The target is a DUF2314 domain-containing protein from Gammaproteobacteria.

Target sequence: MRPFLIAPLLALGLTTFHASARDTNEVVTADRQDPAVSAAVRQAQAGLTEFLALAAKPPANTRDFKVQVMAEDSNGIETFWITPFRALEQGFIGTVANEPRVVKSVTWGQQLRFTREQITDWGYLKNGRQVGSFTICALFKNMPAEQVEYYRSQHGFDC

Starting binder: MTDEEWREVLRAAPRILAEEIERARADGDADALERLYRISDVFLLGRPLTPEEREALARRVRRRR

Here is the predicted structure of the unmutated complex.
């Protein structure tokens, strides 16, 4: 392995993904073959209808609703976070909340239209604690304990 | 900083941050670790960077080049 997560992140799907936690802070955009990531995506999809209903009418004790969206262009396939977002008559629109590193057709801060089928994860805070964000939780197994504790204490993660 | 320069910084940053985190951990530098984790949040959680954070990240990347 290597990897190293760069523009050709998708090309690393063939390689051994047995690298140590050298690059644990990378966005999990190219590792759709990791069973833990795949399971997290399925868990997010199973709860997506309930999440979208909640995001449309947020209770007072909730905030920071976001979705992770998969996009593709001639440079590859990548996921990134969108917040805030809202539903349209068809699909959704929201603000790209981190800089894509593979797809060049999407930029940080852009208003992006997307479909429900493009959503791979979601999350929000309830009473200061993370709900969802399953793909982030899937990465915790690759992090040192003190880094996991940082996310638990500073960002309200329970996983 | 131009948009192209910023994209180049973002492309290099994950590797450089990981190396700096490993060094800070080996040195027992808890304050450095906290600062590095806070910068790294942009890649994992998708939050906006302030202009100051952008420049600090760019300095880290340039220093390691």
């Amino acid at each position: 392995m290597r990897p190293f997560l760069i523009a050709p992140l998708l090309a690393l799907g063939l390689t051994t993904f047995h690298a140590s936690a050298r690059d644990t802070n990378e966005v999990v955009t190219a590792d759709r073959q990791d069973p833990a990531v795949s399971a997290a995506v399925r868990q997010a999809q199973a709860g997506l209808t309930e999440f979208l209903a909640l995001a449309a009418k947020p209770p007072a004790n909730t905030r920071d609703f976001k979705v992770q969206v998969m996009a593709e262009d001639s440079n590859g396939i990548e996921t990134f976070w969108i917040t805030p977002f809202r539903a349209l008559e068809q699909g959704f629109i929201g603000t790209v909340a981190n800089e894509p590193r593979v797809v060049k057709s999407v930029t940080w801060g852009q208003q992006l239209r997307f479909t429900r089928e493009q959503i791979t994860d979601w999350g929000y805070l309830k009473n200061g604690r993370q709900v969802g964000s399953f793909t982030i939780c899937a990465l915790f197994k690759n992090m040192p304990a003190e880094q996991v504790e940082y996310y638990r204490s500073q960002h309200g993660f329970d996983c | 900083m131009t948009d192209e320069e910023w994209r180049e910084v973002l492309r290099a940053a994950p590797r450089i941050l990981a190396e700096e985190i490993e060094r800070a951990r080996a040195d027992g530098d808890a304050d450095a670790l906290e600062r590095l984790y806070r910068i790294s949040d942009v890649f994992l959680l998708g939050r906006p960077l302030t202009p100051e954070e952008r420049e600090a990240l760019a300095r880290r990347v340039r220093r390691r080049r």

Every structure and binding outcome here is a computed prediction, with no experiment behind it.

What does R15E+F43L do to the starting binder, our reference until a mutant beats it? Predicted binding stays about the same. Binder R15, in helix 1, only grazes target E26, and the glutamate finds no lasting partner. In helix 2, binder L43 brushes target N98 as the phenylalanine did. The binder shifts, but neither position had much contact to lose.

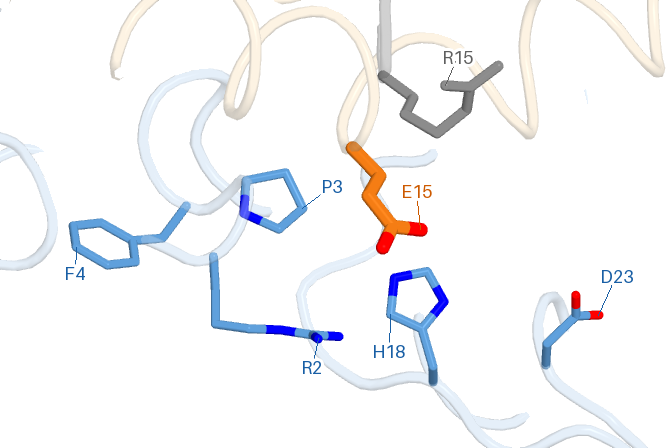
R15E, with the old side chain in gray, the new one in orange, and target R2, P3, F4, H18 and D23 in blue. Here and below, any dashes link polar atoms that lie close in one sampled model; the text goes by what most predictions agree on, which may be fewer bonds.

How about I16V+E53Q? This mutant is predicted to bind about as tightly as the reference. The positions lie in helices 1 and 3, and neither holds a contact with the target before or after.

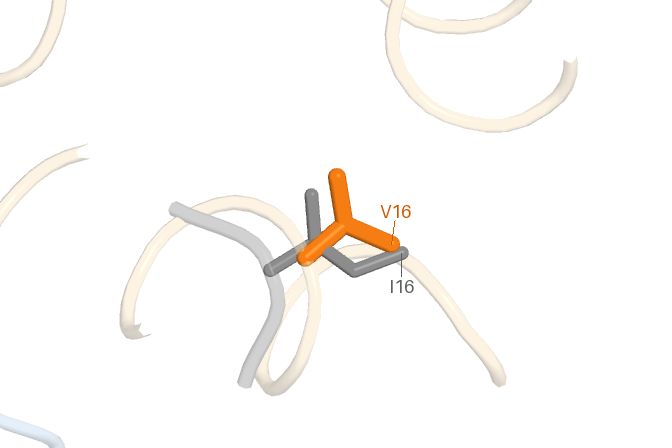
I16V, with no target residue near enough to draw.

Does F43I+L49F make a difference? Very little, by the prediction. Binder I43 gives up the light touch on target N98. In the loop after helix 2, binder L49 rested on target W108, whereas F49 lies against target E99 in a shifted pose, apparently an even trade.

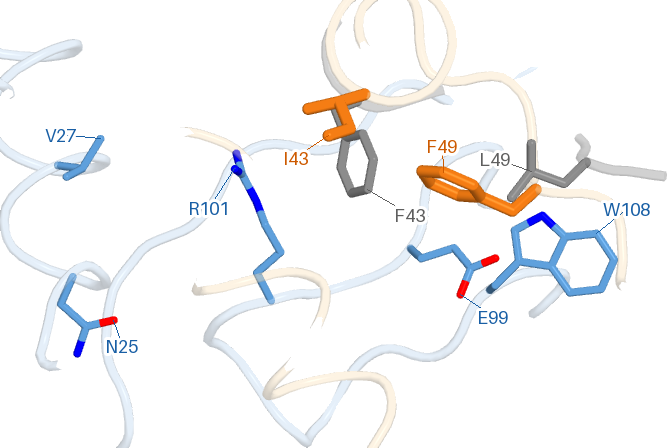
F43I+L49F with target N25, V27, E99, R101 and W108.

What happens with E22L in helix 1? Modelled binding holds level. The leucine reaches target N25 where the glutamate had no regular partner, while binder W6 leaves target W108.

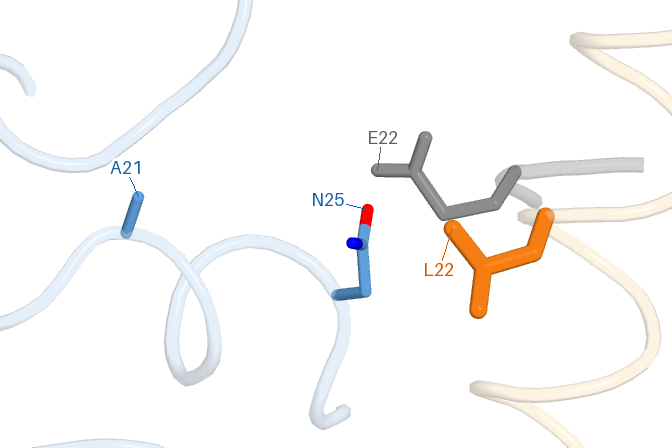
E22L beside target A21 and N25.

And L10F, in the same helix? Expected affinity is essentially unchanged. The binder repositions, yet the ring leans on target E99 just as the leucine did, so its extra bulk finds no new partner.

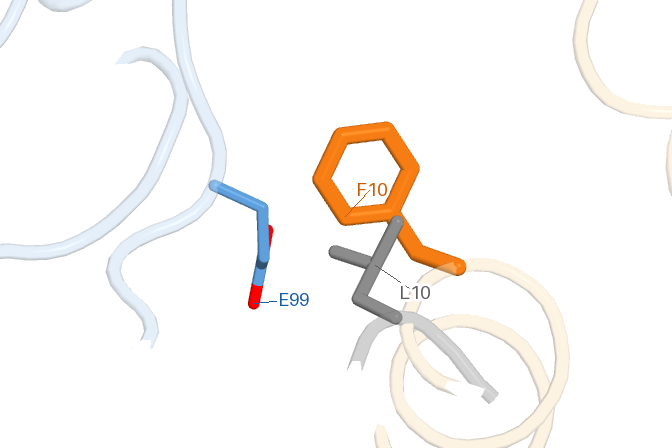
L10F next to target E99.

How does Y37T+G46Y fare? It is predicted to bind far more weakly, and cannot be placed reliably on the target. Binder Y37, in helix 2, had lain against target Q147 and Y150, while loop residue G46 skimmed target W81, T83, A97 and N98. Losing a ring at 37 may cost packing, and adding one at 46 may crowd the loop. Either could be responsible.

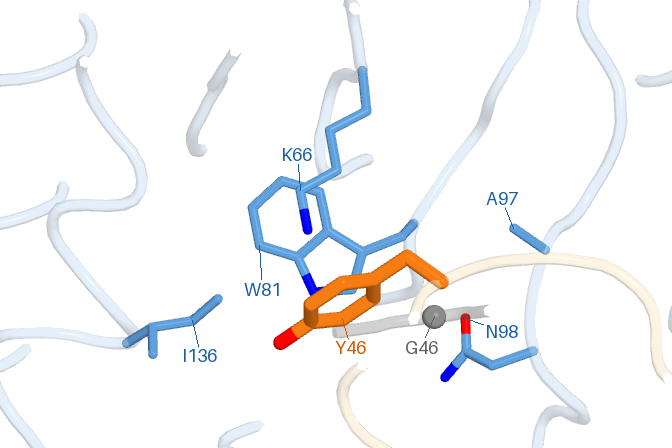
G46Y laid onto the reference pose, with target K66, W81, A97, N98 and I136.

What comes of R38Y+L44I in helix 2? The prediction is roughly a tie. Either side chain at binder position 38 merely grazes target Y150. Binder I44 keeps the leucine's contact with target Y151 and adds M143. As the pose shifts, the backbone hydrogen bonds from binder 44 and 45 to target W81 and K66 disappear, perhaps offset by gains such as a hydrogen bond from binder D41 to target Y151.

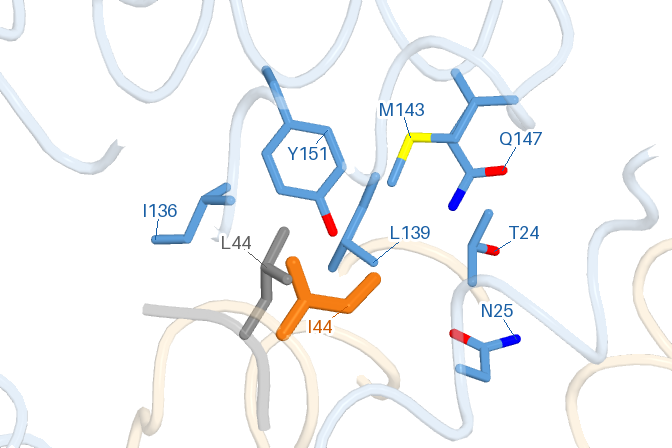
L44I among target residues including I136, L139, M143 and Y151.

Does R7N change anything? Computed binding is much as before. In helix 1, the arginine's faint contact with target E99 gives way to an equally faint one between the asparagine and target K104.

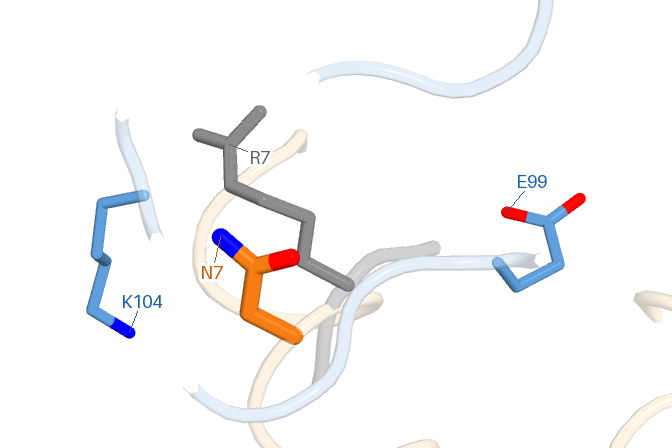
R7N with target E99 and K104.

What about R25Y, farther along helix 1? It too is predicted to bind about like the reference. Binder R25 sat against target P144 and formed a salt bridge with E146, whereas the tyrosine simply rests on E146. The bridge seems dispensable, at least when the binder shifts and makes hydrogen bonds elsewhere.

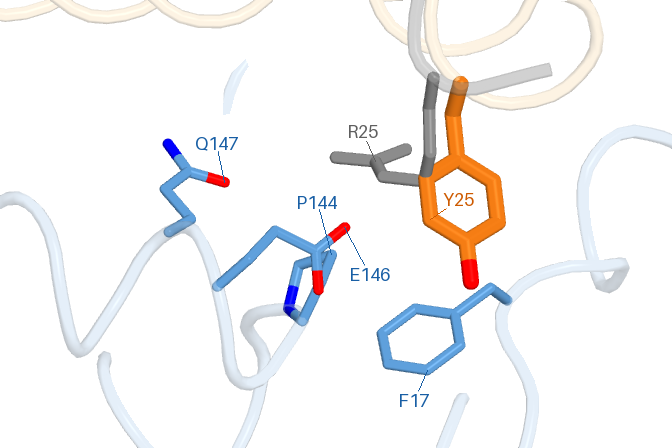
R25Y near target F17, P144, E146 and Q147.

Where does V42E leave things? The mutant is predicted to bind more weakly. Binder V42, in helix 2, lay against target W108, and the mutant has no dependable placement. A charged carboxylate is probably a poor substitute for a small nonpolar group beside that ring.

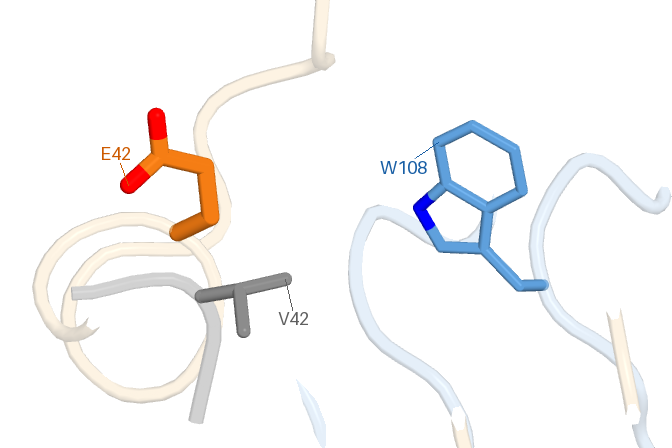
V42E beside target W108.

What does R54I do in helix 3? It is predicted to bind far more tightly, and replaces the starting binder as the reference. Binder R54 only brushed target W108, and the isoleucine has no persistent target contact. Elsewhere, binder R7 meets target T107 and binder R11 forms a salt bridge with target E99, while binder L45 loses target I136. The effect may be indirect, since contacts at 54 do not explain it.

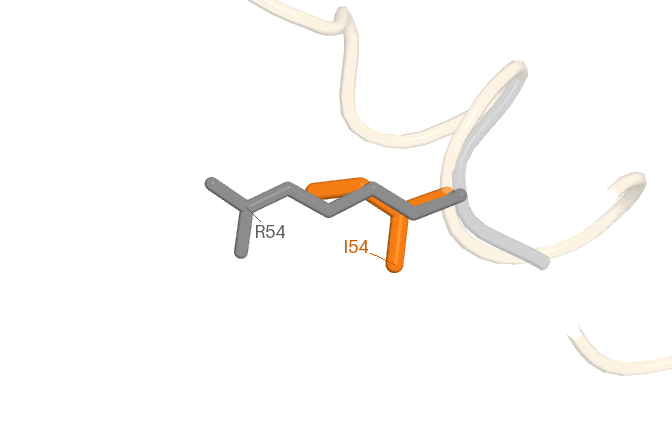
R54I, with the old binder laid onto the new pose and no target residue near enough to draw.

With I54 in place, how does P14L+G46V do? Predicted binding is far weaker, and no trustworthy pose emerges. Binder P14, in helix 1, had rested on target R101, with binder G46 close to target K66, W81, T83, A97 and N98. Both mutants that replace this glycine fare badly, suggesting the loop needs its small size or backbone freedom, though neither changes it alone.

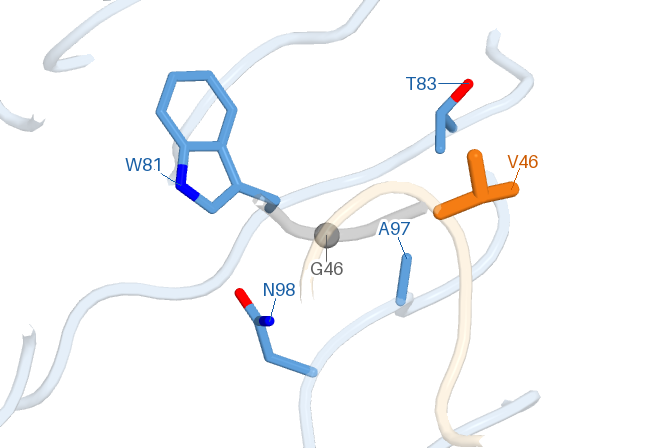
G46V laid onto the reference pose, with target W81, T83, A97 and N98.

And P14R+L44V? This pair is predicted to bind more tightly and joins I54 in the reference. Binder R14 keeps the contact with target R101 despite their like charges, reaches target V27 and forms a salt bridge with target E99. The smaller binder V44 retains target Y151 but loses I136 and the backbone hydrogen bond to W81. The arginine's reach may help, but the pose also moves, and the mutations cannot be credited separately.

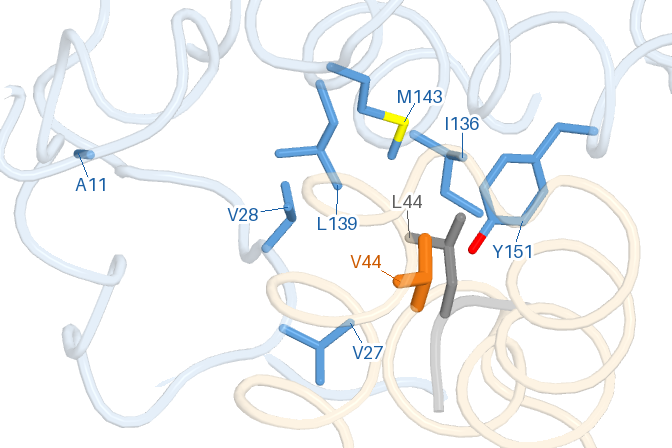
L44V among target residues including V27, I136, M143 and Y151.

What follows from A13G+I54K? Binding is predicted to tighten, so both mutations are carried forward. Binder position 13, in helix 1, has no regular target contact either way, and binder K54 only skims target W108. Binder D3 and R7, however, move onto W108 from neighboring target residues, with R7 hydrogen bonding to its backbone. That rearrangement could explain the gain, though which mutation drives it is unclear.

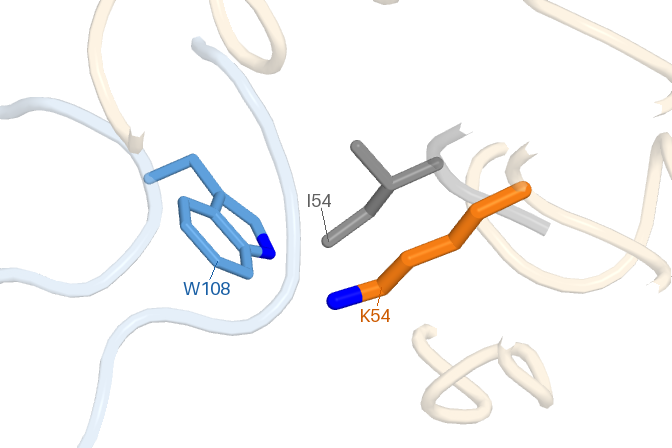
I54K with target W108.

How does A18M+L45D compare? It is predicted to bind far more weakly. In helix 1, binder A18 nestled against target N25, E26 and V27, contacts the methionine loses as the binder shifts. Binder L45 sat among target I136, Y151, H155 and F157, with a backbone hydrogen bond to K66. The aspartate loses that bond and hardly engages the patch. Charge likely suits this largely nonpolar site poorly, though bulk at 18 may also hurt.

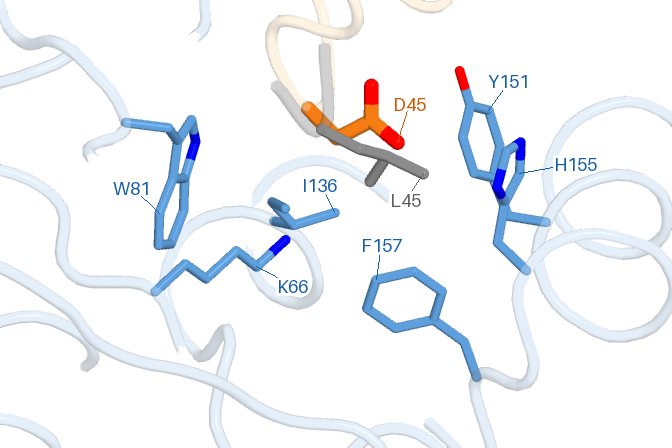
L45D with target K66, W81, I136, Y151, H155 and F157.

What is the effect of R14P+A18F? Much weaker binding is predicted. The restored binder proline trades target R101 for contact with E26 and a backbone hydrogen bond with V27. Binder F18 keeps target N25 and E26 but loses V27, and binder D3, W6 and R7 lose contacts with target W108. A large residue at 18 may unseat helix 1, but the loss of the arginine could matter as well.

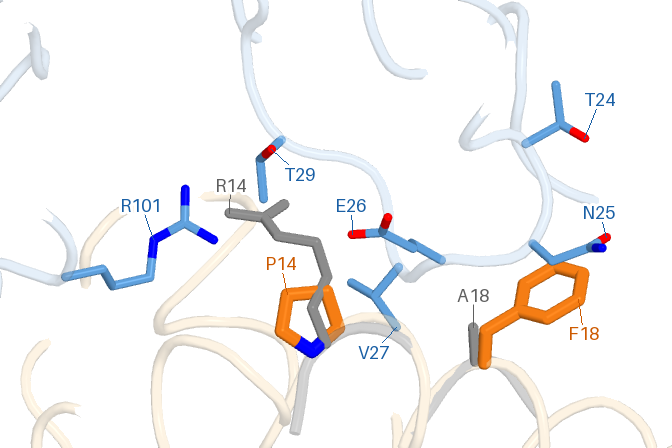
R14P+A18F, with the old binder laid onto the new pose, near target N25, E26, V27 and R101, among others.

The best design overall is therefore the starting binder with A13G+P14R+L44V+R54K. It is predicted to bind far more tightly than the start, through a confidently modelled interface.

Final binder: MTDEEWREVLRAGRRILAEEIERARADGDADALERLYRISDVFVLGRPLTPEEKEALARRVRRRR

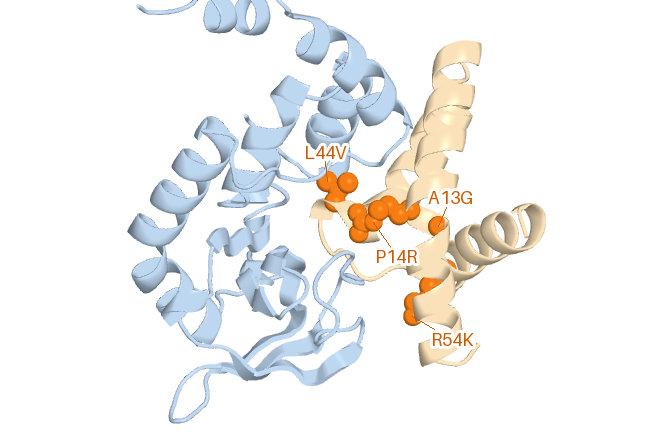
The whole final complex, with the target in pale blue, the binder in pale orange and side chains that differ from the start as orange spheres.

So what does this target want? Along binder helix 1, the predictions favor D3, W6, R7 and L10 gathered around target W108, with a positive R11 paired to target E99. They also favor arginine at binder 14, against target R101, and a small residue at binder 18, against target N25 to V27, although both preferences come from paired mutations.

On helix 2, the favored design sets aromatic Y37 against target Q147 and Y150, while binder D41 hydrogen bonds to target Y150 and H155. Nonpolar binder residues at 44 and 45 cover the patch around target Y151, and their backbones bond to target W81 and K66. Leucine, isoleucine and valine are all tolerated at 44, while 45 looks best left as leucine, followed by glycine at 46.

The predictions argue against a negative charge at binder 42 and, less directly, against one at 45, bulk at 18 or 46, and losing the ring at 37. They also reward looking beyond the contact surface: a large predicted gain comes from binder position 54, which scarcely meets the target.